# Fitting a minibinder to a putative Se/S carrier protein

The surface this binder covers is a mixed one: an exposed helix, a neighboring strand and several loops, with greasy side chains scattered among charged ones. It belongs to a putative Se/S carrier protein-like domain-containing protein from Bacillota.

Target: MADPMPVTDYYVLFFSHTSGMALYEFVRQRGIRVRISPAPRAATSCCGMSLLVEQRELEAVKACIEVSGIEIDKIVLLPRQIDPMRHKFC

Starting binder: SSAEIRREFRKLKRELSRLIKELEKIIKELKDPEFRHAGKVVLSDLKEDLREYEAKDEDEVDEEDVRHLARDVRHLAEFIEYLKEKIKKNN

A model of the two together, with the target as the first chain:
Amino acid sequence: MADPMPVTDYYVLFFSHTSGMALYEFVRQRGIRVRISPAPRAATSCCGMSLLVEQRELEAVKACIEVSGIEIDKIVLLPRQIDPMRHKFC
Amino acid sequence: SSAEIRREFRKLKRELSRLIKELEKIIKELKDPEFRHAGKVVLSDLKEDLREYEAKDEDEVDEEDVRHLARDVRHLAEFIEYLKEKIKKNN
Repeated sequence: MADPMPVTDYYVLFFSHTSGMALYEFVRQRGIRVRISPAPRAATSCCGMSLLVEQRELEAVKACIEVSGIEIDKIVLLPRQIDPMRHKFC
Repeated sequence: SSAEIRREFRKLKRELSRLIKELEKIIKELKDPEFRHAGKVVLSDLKEDLREYEAKDEDEVDEEDVRHLARDVRHLAEFIEYLKEKIKKNN
């Protein structure tokens, strides 16, 4: 039974841009696929940069957060944004 | 005092604007396309924040506004230093 993967994404949110970049580098060095993305407006955070993580990578990313000790704000699950430019003017 | 709050808000807006211009220059020096992308994401976000700060009525600025702006300035300054160290180590 092979269901298509859900069209949803996890966002790792940060208090600072430097923490976000540090975690990106840490996971990238370990071959874990993540994307640097604008933080979704629905999630409201202190930092406008986030890491976009697919379900398959989520547990590996969580392990990296724990091992690295890099501070994050939170991880949120949101539907993938179709038109991120709509939120620029709120 | 109100006047001190408004003066500090204006000072911090000028500093944020200066740091945004510095980030624009740094982005051009980054070799890694993902670092350039990260810089552009941060730049776009903070330019929008600066527009909102510039639109705010200075007579309505309070201490919370100053603290929020000061945090943006601090975080951008730290990020710029982070990126400068990456450029230095890649040279």

The 91-residue binder meets the target mainly through its second and third helices. Each variant is built on the best design so far, the incumbent, and compared with it. All structures and binding effects here are computed and would need experiments to confirm them.

## F35L/A38P

In the binder's second helix, F35 rests against target M21 and E25, and A38 against M21 and I36. With F35L/A38P in place, the binder is predicted to fall far behind the incumbent, and no reliable binding arrangement emerges. Proline lacks the backbone NH that a helix needs, making it a natural suspect, though losing the aromatic ring may also matter.

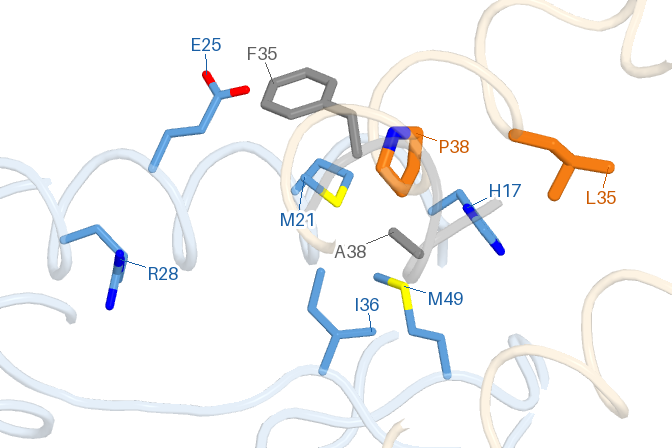
F35L/A38P near target M21, E25 and I36, with old side chains gray, new ones orange and target residues blue. Each close-up shows one of several predicted models, with close polar atoms joined by dashes; the text follows the consensus of the predictions, so the two can differ.

## L46Q

L46, on the same helix, only grazes target H17. The binder bearing L46Q underperforms the incumbent in the prediction. Glutamine grazes H17 too, so the contacts don't explain the loss.

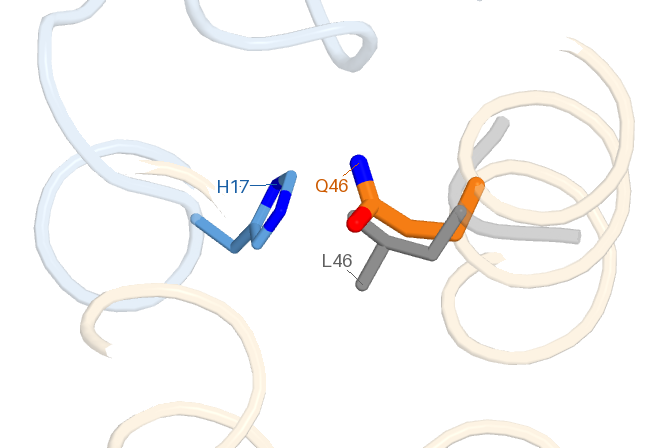
L46Q beside target H17.

## E34D/V41I

Also in the second helix, E34 lies against target Y24, and V41 against P38 and M49. The E34D/V41I variant's predicted grip is tighter than before, and it becomes the incumbent.

D34 keeps the Y24 contact, adding a hydrogen bond to it and a salt bridge to target R28. I41 reaches along the target strand over I36, S37 and P38, while binder V42 loses touch with M49. A shorter acid may place its charge better, and a larger hydrophobe may cover more strand, but this variant cannot divide the credit.

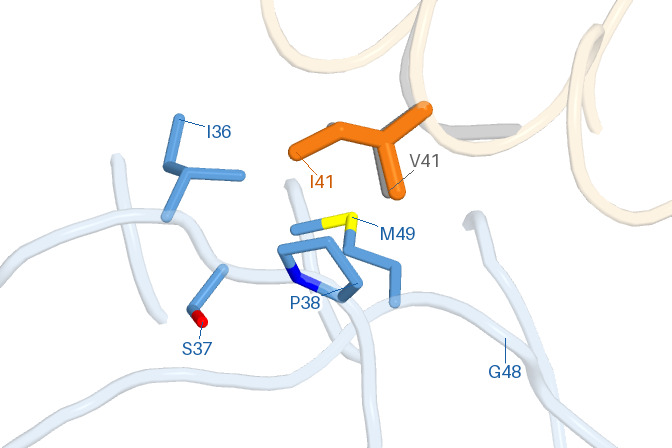
V41I near target I36, S37, P38 and M49.

## L76I

L76, in the third helix, brushes target H17. Predicted binding drops after L76I. The marginal contact is unchanged, so the cause may lie within the binder, since isoleucine branches close to the backbone and suits helices less well than leucine.

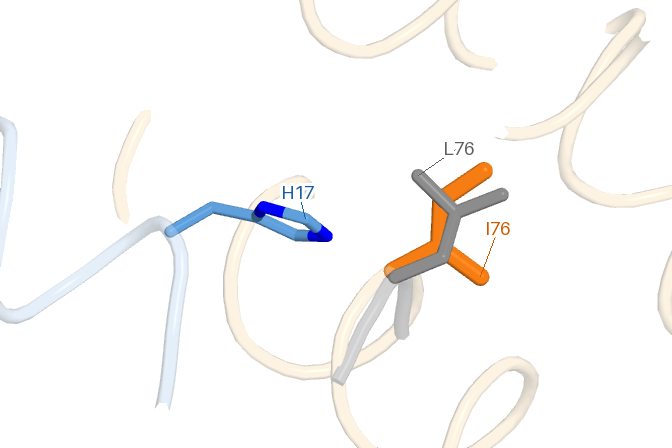
L76I beside target H17.

## R71E

R71, in the third helix, leans on C46 in a target loop. Between the incumbent and R71E, the prediction favors neither, so R71 stays. Glutamate makes no lasting target contact, suggesting that the arginine's contribution is small.

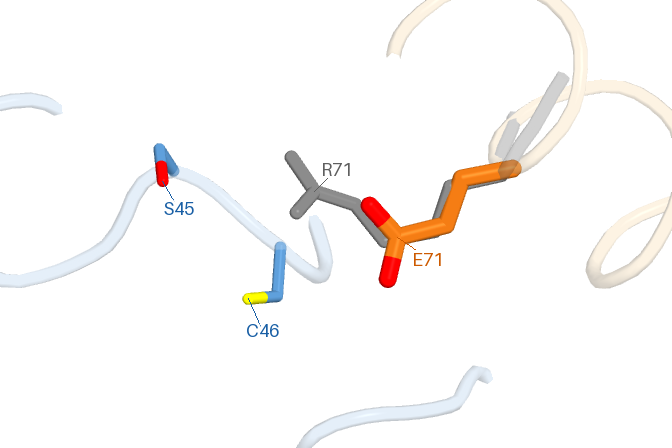
R71E near target S45 and C46.

## H75N

H75, one turn along, hydrogen-bonds to the backbone of target F15 and sits against S16. H75N is expected to improve binding, and it joins E34D/V41I in the incumbent. Asparagine keeps both interactions, so no new contact explains the gain. Its compact amide may simply meet the backbone more comfortably than a ring does.

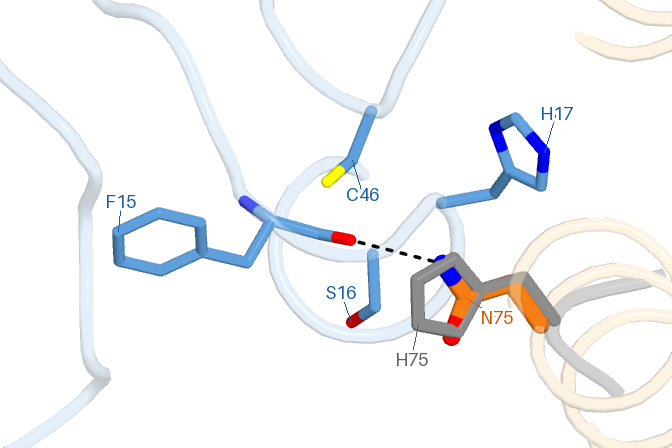
H75N near target F15, S16 and H17.

## D32S/D34E

D32, in the loop before the binder's second helix, forms a salt bridge with target R28. So does D34, which also contacts and hydrogen-bonds to Y24. With D32S/D34E in place, the binder appears to match the incumbent in the model, and both aspartates stay.

S32 leaves the interface and E34 merely rests on Y24, while binder Y82 picks up target A22. The lost polar interactions seem dispensable, perhaps because water competes for them, although the new contact could be compensating.

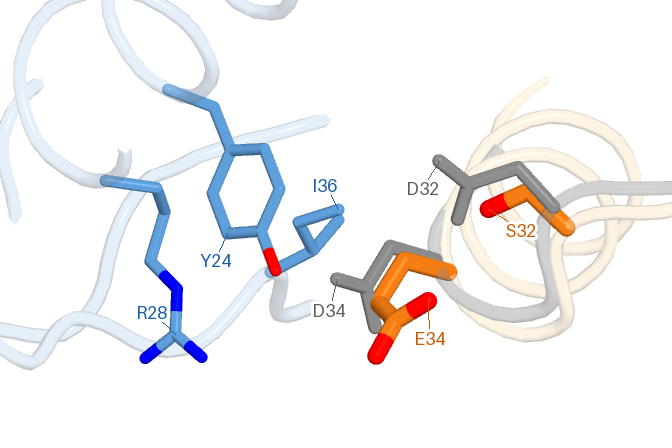
D32S/D34E near target Y24 and R28.

## K86I

K86, late in the third helix, forms a salt bridge with target E25. The binder bearing K86I is predicted to perform far worse than the incumbent.

Isoleucine hardly reaches E25, the binder shifts on the target, and its E78 loses contact with target T18. The lysine's charge and reach probably help hold this end of the helix in position.

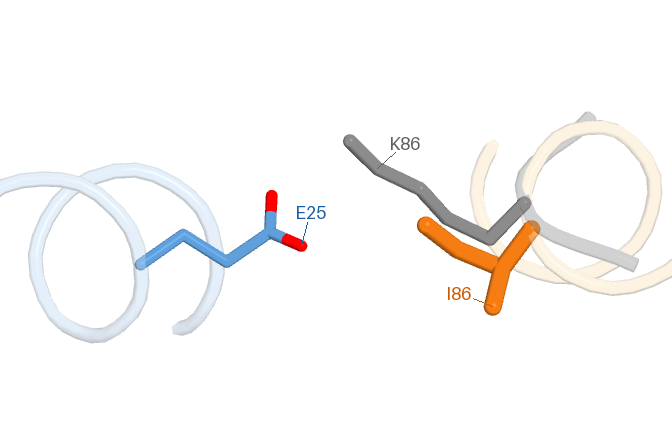
K86I beside target E25.

## L46E

L46 makes only its glancing contact with target H17. The L46E variant's modelled grip is no tighter or looser than before, so leucine stays.

Glutamate hydrogen-bonds to H17, and binder Y82 gains contact with target A22. These additions may repay a cost of removing leucine, which would fit the predicted loss with glutamine, where neither appears.

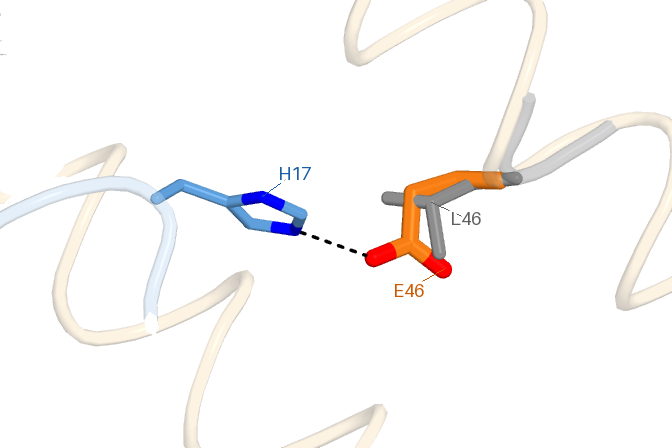
L46E beside target H17.

## D45S

In the incumbent, the second helix's D45 forms salt bridges with target R41 and K88 and touches G48. Predicted binding after D45S is about the same, and the replacement is not kept.

Serine only skims R41 and G48. Binder D49 and E52 also pair with this basic patch, which may make one acid expendable.

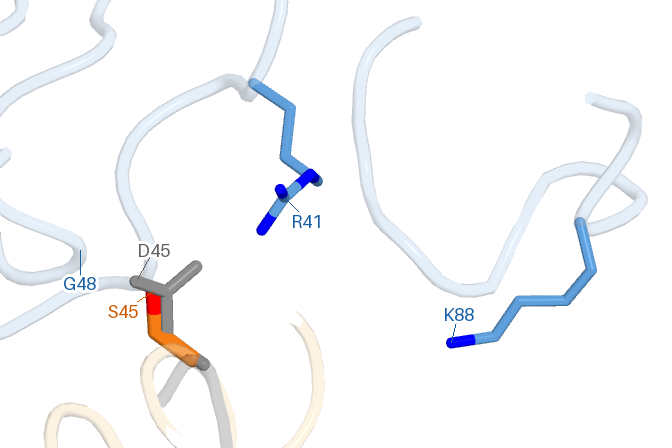
D45S near target R41, G48 and K88.

## I41S/E52Y

I41 now covers target I36, S37, P38 and M49, while E52, further along the second helix, pairs with R41. Of the incumbent and I41S/E52Y, the better predicted binder is the incumbent, by a wide margin.

S41 makes no steady contact, and Y52 trades the salt bridge for contact with target H87 and F89. Uncovering the hydrophobic strand is a plausible cause, but the lost charge pair may share the blame.

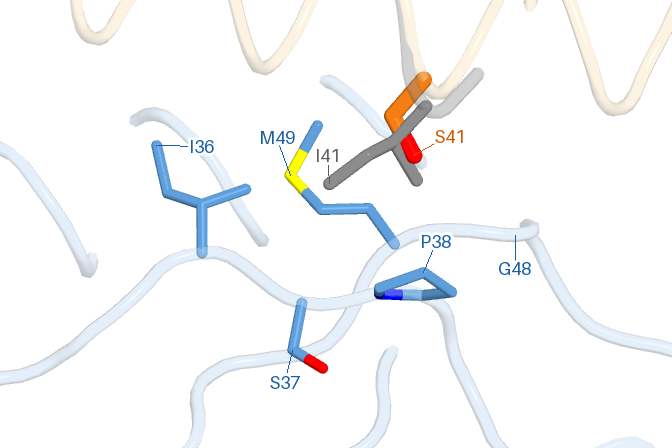
I41S near target I36, S37, P38 and M49.

## D32A/I41V

Binder D32 pairs with target R28, and I41 spans the strand and M49. D32A/I41V is expected to weaken binding.

A32 loses the salt bridge, V41 retains only P38 and M49, and the binder shifts. Because D32S/D34E gives up the same bridge without a predicted penalty, the smaller side chain at 41 is the likelier cause, though it is not tested alone.

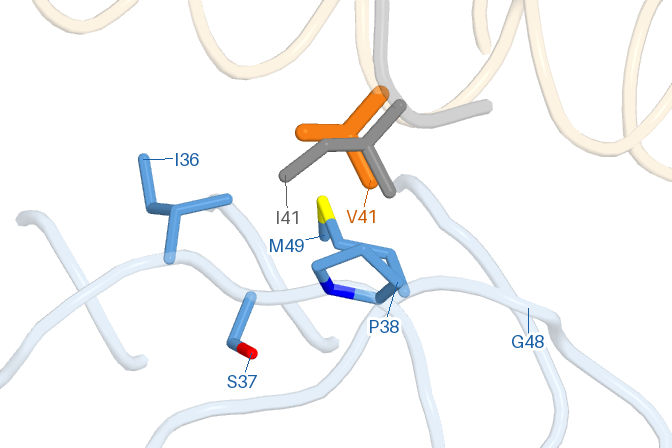
I41V near target I36, S37, P38 and M49.

## L69V/F79I

In the third helix, L69 has no regular target contact, while F79 lies against target H17 and M21 and makes a backbone hydrogen bond to T18. With L69V/F79I in place, the binder is predicted to trail the incumbent.

V69 stays off the target. I79 preserves the old interactions and also touches T18, and binder D45 gains a hydrogen bond to the backbone of target G48. Contacts therefore don't account for the drop. Either branched replacement could strain the helix, or the flat ring may fit better.

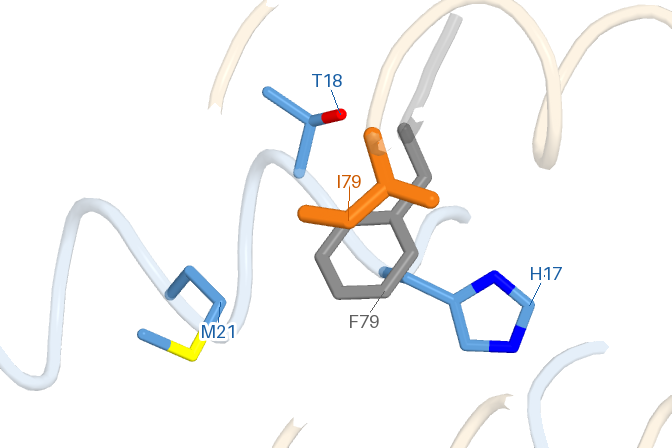
F79I near target H17, T18 and M21.

## D49T/R71K

D49, in the second helix, forms salt bridges with target R41 and K88, and R71 touches target C46. The binder bearing D49T/R71K performs like the incumbent in the prediction and is set aside.

T49 just brushes R41, and K71 loses C46. This fits the earlier hints that position 71 matters little and that neighboring acids can cover for one another.

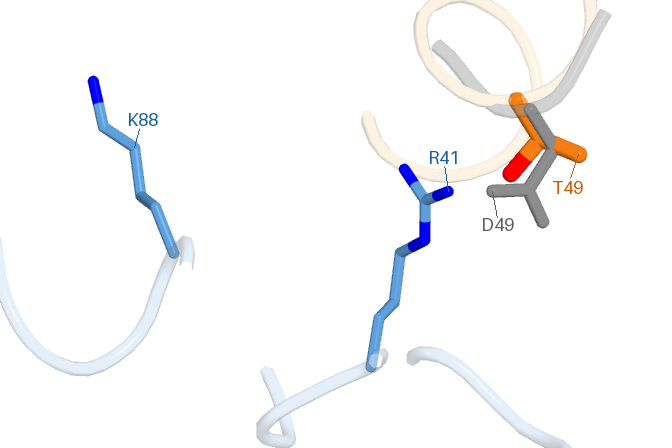
D49T near target R41 and K88.

## V42E/K86I

V42, in the second helix, contacts target H17, and K86 pairs with target E25. The V42E/K86I variant's computed grip is far looser than before.

The binder docks differently, with E42 hydrogen-bonding to target Y24 and pairing with R28, and I86 off the target. K86I alone already brings a large predicted loss, so the effect of V42E is unclear, beyond its failure to rescue the design.

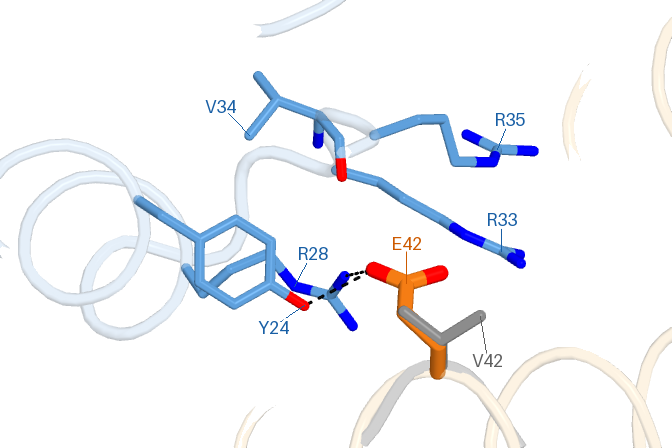
V42E near target Y24 and R28, with the old binder laid onto the new pose.

## D34G/D49L

Binder D34 engages target Y24 and R28, and D49 pairs with target R41 and K88. Predicted binding falls after D34G/D49L.

G34 has only faint contact with target M21, Y24, R28 and I36, and L49 with target R86 and K88. Other variants lose the salt bridges at either position without a predicted cost. The trouble may instead be glycine loosening the helix and giving up the Y24 contact, leucine facing a charged patch, or both.

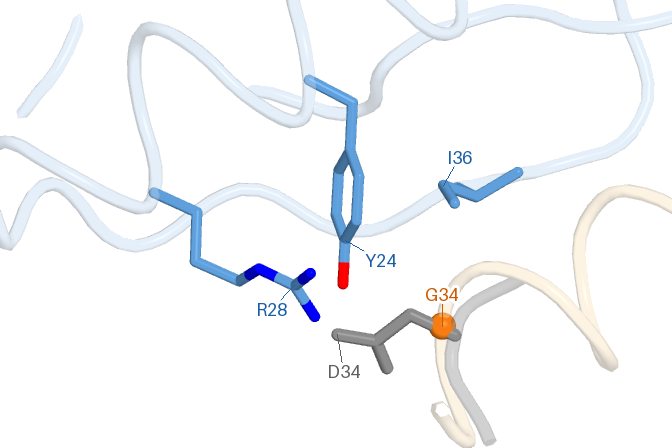
D34G near target Y24, R28 and I36.

## What this target wants

The best design carries E34D/V41I/H75N. It is predicted to bind far better than the starting design, with a confidently modelled interface.

Final binder: SSAEIRREFRKLKRELSRLIKELEKIIKELKDPDFRHAGKIVLSDLKEDLREYEAKDEDEVDEEDVRHLARDVRNLAEFIEYLKEKIKKNN

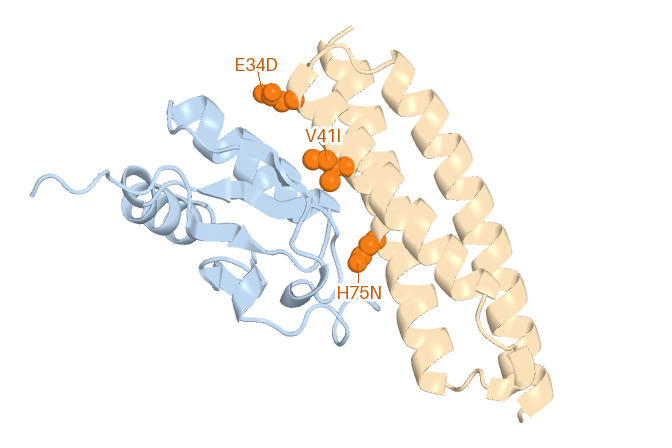
The final complex, with the target pale blue, the binder pale orange and the changed side chains as orange spheres.

The predictions favor a hydrophobic center. Binder position 41 appears to need isoleucine's bulk to cover target I36, S37, P38 and M49. F35, A38, V42, F79 and Y82 complete the cover around target H17, T18 and M21, though none is tested alone.

The clearest polar preferences are lysine at binder position 86, opposite target E25, and asparagine over histidine at 75, against the target's F15 backbone. Either acid seems acceptable at 34, beside target Y24. Binder D45, D49 and E52 complement target R41 and K88, yet D45 or D49 can apparently be spared, as can D32 and R71.

The predictions argue against removing the charge at 86, shrinking 41, or swapping L46 for glutamine or L76 for isoleucine. They also suggest caution with proline or glycine in the second helix, though both appear only alongside another replacement.